# Tuning a minibinder against a bacterial acyltransferase

The starting design is a 66-residue, three-helix minibinder lying across a largely hydrophobic, helical surface of its target, a predicted bacterial acyltransferase of the LPLAT superfamily.

Target: MTDWSSQGERGSRFAVRLILWIALHLGRAPARLLLYPITLYFLIKAGPQRRASRRFLTQVLGRPARLADIARHLHSFAATILDRVFLLAGRRELLDIRLHHPERVTDRVAAGQGFLLLGSHLGSFEILRALAIEEARLPLKILMYPTHNRIITELLHALNPAFADSVISLASPQPLLAVQENLQAGRIVGLLGDRYMPGEPTVICDFLGRRAAFPTGPLSLAAVTGVPVILPFGIYRGGNRYDVYFEILAERIELDRARRKASLQEWIQRYADCLAHYSREAPENWFNFYDFWEDADDERGTSQRAR

Starting binder: LVKLVIYISIYILIKIFKRYIKKNVKDPEEKKKLTKEFKKLMKEWLEIANSDEGEEFLESYLGIDN

Binder helix 1 runs from target Y41 to H25, helix 2 covers target W21, F14 and R10, and helix 3 spans target S12, I38 and F42. All structures and outcomes here come from computational prediction, so real binding may differ. Each variant is built on and compared with the incumbent, the best design so far.

## L to P at position 1, L to M at 34 and 41, M to L at 42

Problem: Binder L1 touches target Y41, I44 and K45, binder L34 meets target H25, L41 meets target F14 and W21, and M42 grazes target L18. What happens when all four change?

Solution: Predicted affinity decreases sharply, and the starting design stays. No reliable pose emerges to explain why.

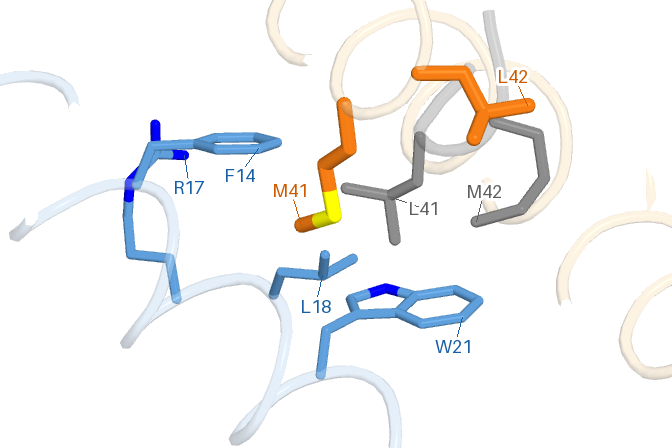
L to M at position 41 and M to L at 42 (old gray, new orange), beside target F14, L18 and W21 (blue). Dashes in these pictures mark polar contacts in a single prediction; the text counts only contacts that most of the models share.

## F to I at position 17, I to V at 48, E to S at 53, E to D at 59

Problem: These binder residues contact, respectively, target W21, F14, R10 and Y41. How do smaller side chains fare?

Solution: The variant is predicted to bind far more weakly and is dropped. The pose shifts, and binder D59 pairs with target K45, but position 53 loses its salt bridge to target R10, possibly loosening that end.

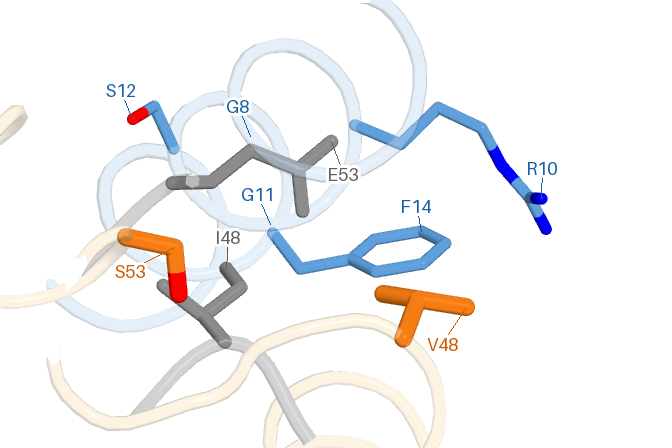
I to V at position 48 and E to S at 53 near target R10, S12 and F14, with the old binder overlaid on the new pose.

## S to F at position 60, D to N at 65

Problem: Binder S60 hydrogen-bonds to target S12, and D65 brushes target N149. What follows from these swaps?

Solution: Predicted affinity increases, and both mutations are kept. Binder F60 rests against target S12, A15, V16 and I152, while N65 makes no lasting contact. Burying the ring probably outweighs the lost hydrogen bond, though neither mutation is tested alone.

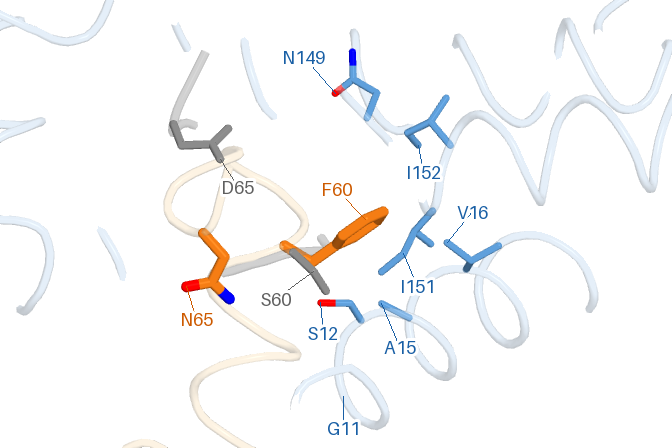
S to F at position 60 and D to N at 65, with target S12, V16, N149 and I152.

## V to P at position 5, E to Q at 37, I to V at 48, F to W at 60

Problem: Binder V5 touches target P37 and Y41, E37 hydrogen-bonds to target W21, I48 meets target F14, and F60 covers target V16. What should we expect?

Solution: The modelled interaction gets much weaker, so the incumbent stands. The binder cannot be placed confidently. Proline may disrupt helix 1, or tryptophan may be too bulky.

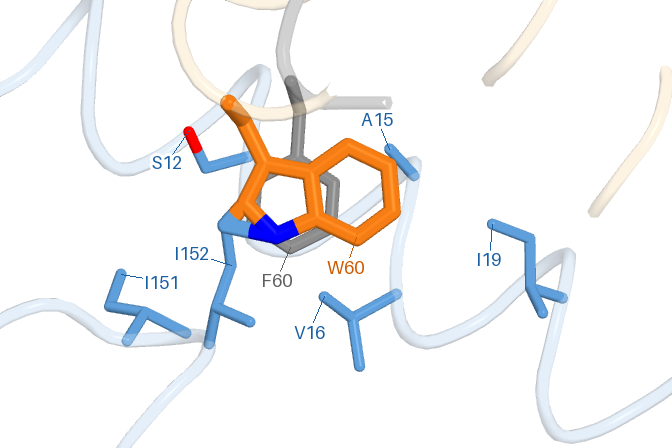
F to W at position 60, with target A15, V16 and I152.

## E to D at position 53, E to M at 59, Y to F at 61, I to F at 64

Problem: Binder E53 pairs with target R10, E59 grazes target Y41, Y61 touches target I19 and I38, and I64 meets target F42 and Q49. How does a less polar set compare?

Solution: It is predicted to bind better and becomes the incumbent. Binder F61 adds target L35 and F42, and F64 moves to target I81 and R84. Broader hydrophobic coverage is a plausible reason.

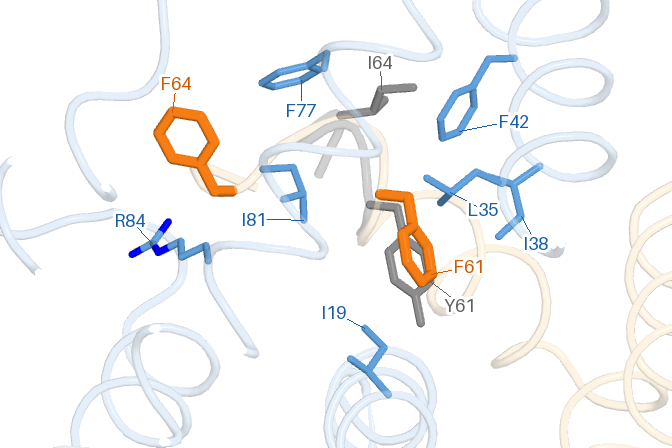
Y to F at position 61 and I to F at 64, among target I38, F42, I81 and R84.

## V to T at position 5, S to H at 9, F to M at 61, L to M at 62

Problem: Binder V5 meets target P37 and Y41, S9 skims target L34, F61 covers target I19, L35, I38 and F42, and L62 touches target F42. Which way does the prediction move?

Solution: The modelled interaction gets stronger, and all four carry forward. Binder H9 hydrogen-bonds to the backbone of target L34, M61 reaches target A15, and M62 adds target I38, L74 and A78. Flexible methionines may fit this nonpolar surface well, but individual contributions are unresolved.

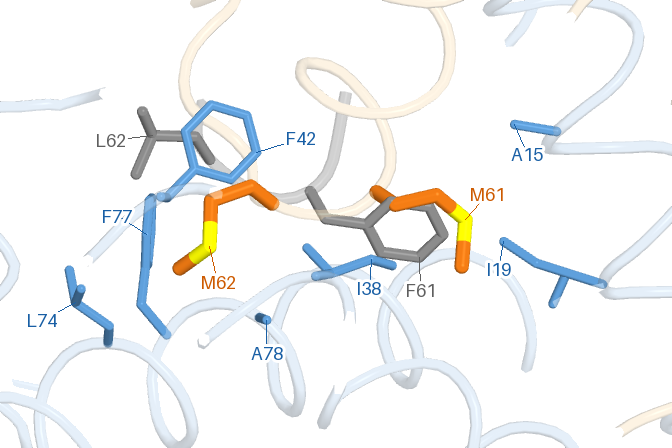
F to M at position 61 and L to M at 62, with target A15, I38, F42 and L74.

## V to A at position 2

Problem: Binder V2 leans on target Y41. Does trimming it matter?

Solution: This is expected to reduce affinity greatly, so valine stays. Binder A2 touches target Y41 and K45, but its neighbour L1 loses target Y41, I44 and K45. Valine probably helps seat the binder's N-terminus.

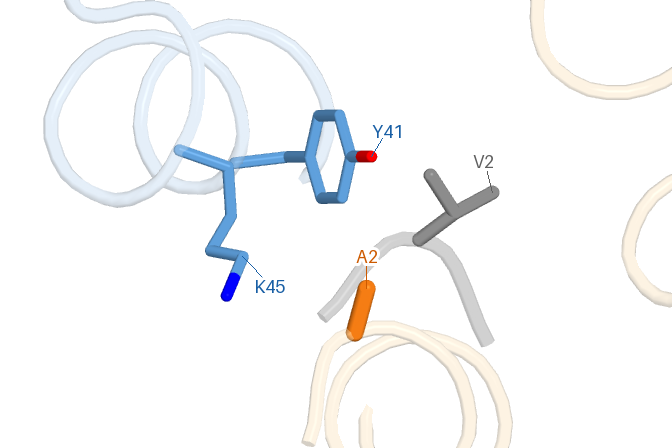
V to A at position 2 near target Y41 and K45, with the old binder overlaid on the new pose.

## F to Y at position 57

Problem: Binder F57 lies against target G11, F14, A15 and L18. What does a hydroxyl change?

Solution: Predicted affinity is essentially unchanged, and phenylalanine stays. Binder Y57 keeps the same partners, suggesting that the ring does the work.

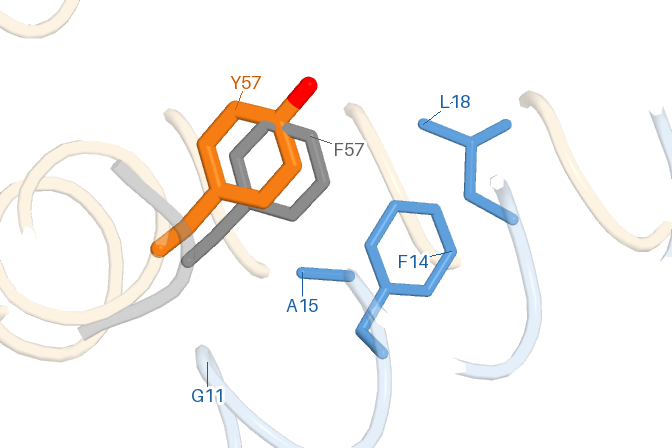
F to Y at position 57, with target G11, F14, A15 and L18.

## V to L at position 2, E to K at 44

Problem: Binder V2 touches target Y41, and E44 forms a salt bridge with target R17. What do added bulk and reversed charge do?

Solution: The variant is predicted to bind much worse and is discarded. The binder shifts, the bridge disappears, and binder L1 again lets go. Repulsion from target R17 and an unseated N-terminus could both contribute.

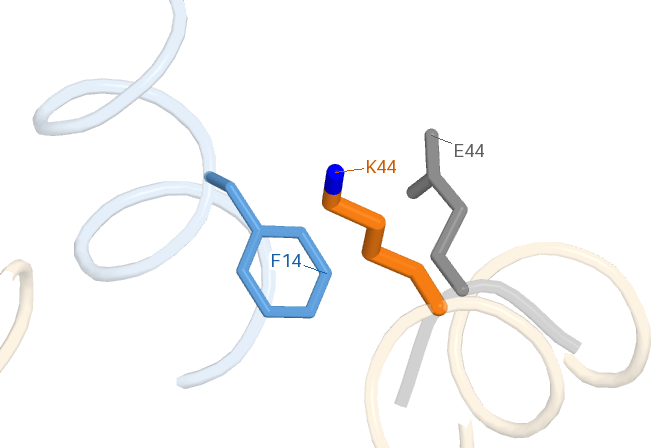
E to K at position 44 beside target F14, with the old binder overlaid on the new pose.

## W to L at position 45, F to V at 60, M to Y at 62, N to D at 66

Problem: Binder W45 covers target F14, L18 and L34, F60 reaches target V16 and V85, M62 meets target L74, and N66 grazes target R84. What is the net effect?

Solution: Predicted affinity decreases, and the incumbent remains. Binder Y62 hydrogen-bonds to the target L74 backbone and D66 pairs with target R84. However, the smaller residues give up target L18, L34, V16 and V85, which may cost more.

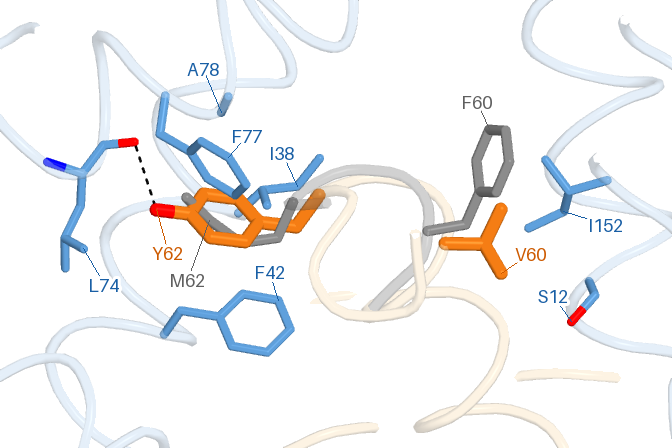
M to Y at position 62 and F to V at 60, with target S12, L74, F77 and I152.

## E to Y at position 44, F to N at 57, M to W at 62, G to D at 63

Problem: Binder E44 pairs with target R17, F57 covers target F14, M62 meets target L74, and G63 skims target F77. How does this combination fare?

Solution: The modelled interaction gets far weaker, and nothing is kept. Without a dependable pose, lost charge pairing, lost ring packing and crowding are only guesses.

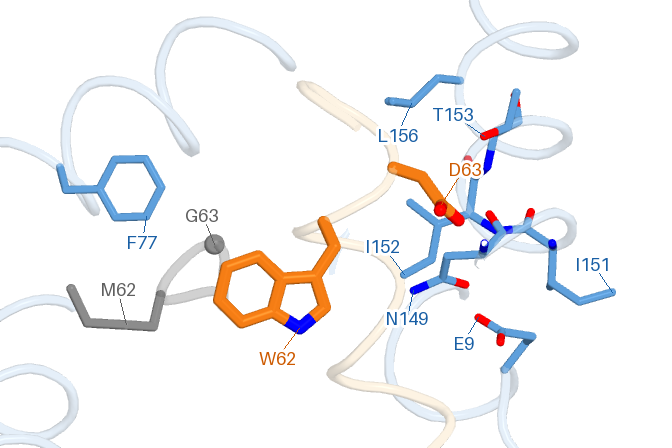
M to W at position 62 and G to D at 63, overlaid on the earlier pose near target F77, I151 and I152.

## H to N at position 9

Problem: Binder H9 hydrogen-bonds to the target L34 backbone and touches target P37 and I38. What does a smaller polar residue do?

Solution: The mutation is expected to enhance affinity and is adopted. Binder N9 touches only target L34, without the hydrogen bond, so its own contacts do not explain the gain. Helix 1 may settle closer, since binder T5 gains target I38 and binder I12 gains target L34 and P37.

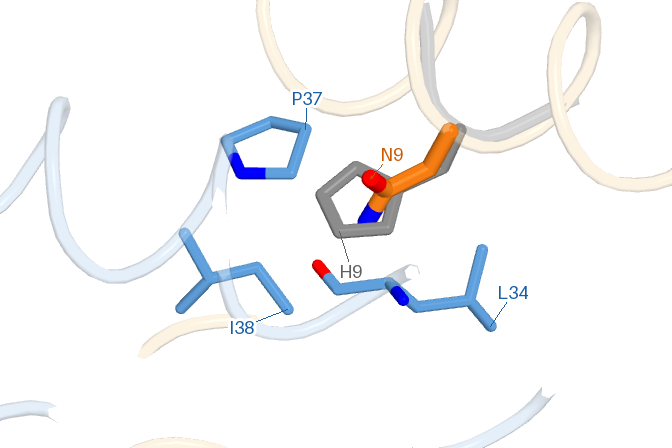
H to N at position 9, with target L34, P37 and I38.

## V to T at position 2, N to H at 9, F to Y at 57, F to I at 60

Problem: These binder residues touch, respectively, target Y41, L34, L18 and V16, among others. What comes of changing them together?

Solution: Predicted affinity decreases steeply, leaving the incumbent in place. Binder T2 and H9 make hydrogen bonds, but Y57 loses target G11 and L18, and I60 loses target V16 and V85. The new bonds apparently cannot offset poorer packing.

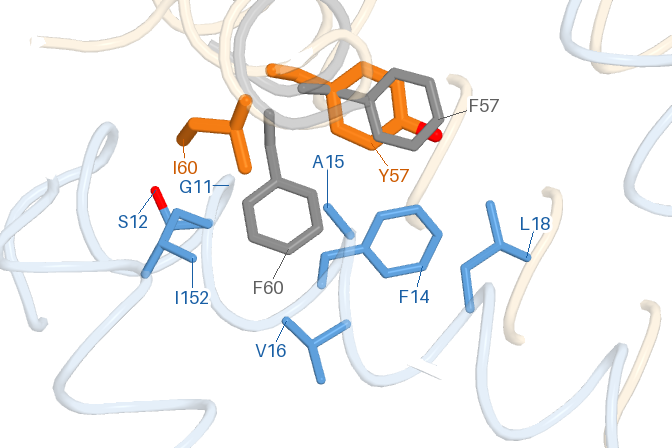
F to I at position 60 and F to Y at 57, with target F14, V16, L18 and I152.

## F to V at position 38, M to L at 61

Problem: Binder F38 rests on target W21, and M61 on target A15, I19 and I38. How do other hydrophobic shapes compare?

Solution: This variant is predicted to bind much more weakly and is set aside. In a shifted pose, binder V38 still meets target W21, but L61 trades its partners for target F42. Shape seems to matter alongside hydrophobicity.

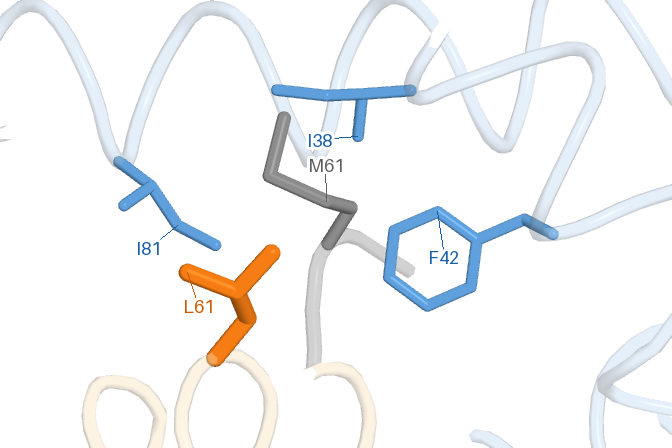
M to L at position 61 near target I38, F42 and I81, with the old binder overlaid on the new pose.

## N to L at position 9, I to V at 16, F to E at 38, E to Y at 44

Problem: These binder residues contact, respectively, target L34, P30, W21 and R17. What is the expected result?

Solution: The set is expected to reduce affinity severely, and the incumbent holds. No trustworthy pose results. Placing a charge by target W21 and removing the partner of target R17 are possible causes.

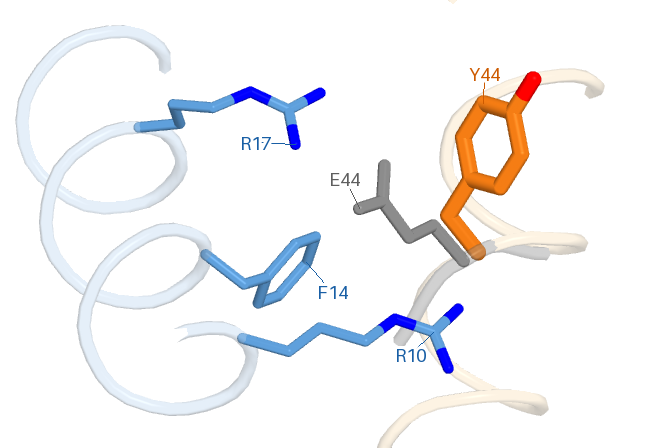
E to Y at position 44, overlaid on the earlier pose near target R10, F14 and R17.

## The final design and what the target favors

The best design is the variant that introduces H to N at position 9, predicted to bind far more tightly than the start.

Final binder: LVKLTIYINIYILIKIFKRYIKKNVKDPEEKKKLTKEFKKLMKEWLEIANSDDGEEFLMFMMGFNN

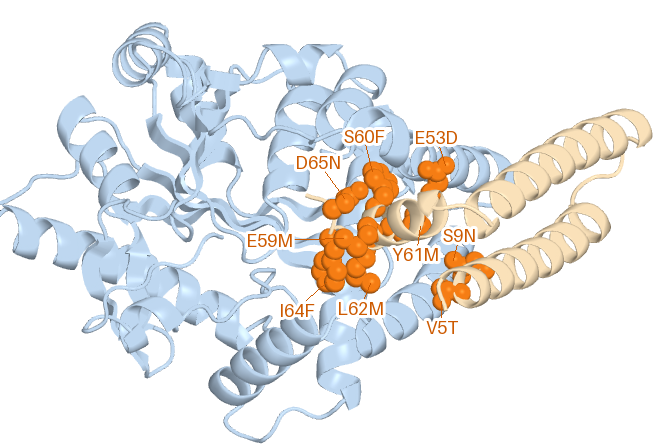
The final complex, with the target pale blue, the binder pale orange and side chains differing from the start as orange spheres.

The predictions favor a broad hydrophobic face on binder helix 3: a ring at 57 against target F14, phenylalanine at 60 by target V16 and I152, and methionines at 61 and 62 around target I38. On helix 2, they favor keeping binder F38 and W45 aromatic and E44 acidic opposite target R17. Most of this rests on grouped mutations. Single mutations support valine over alanine at 2, beside target Y41, and asparagine over histidine at 9.

The predictions argue against unseating binder L1, shrinking the interface aromatics, putting proline in helix 1, or trading hydrophobic packing for extra polar bonds.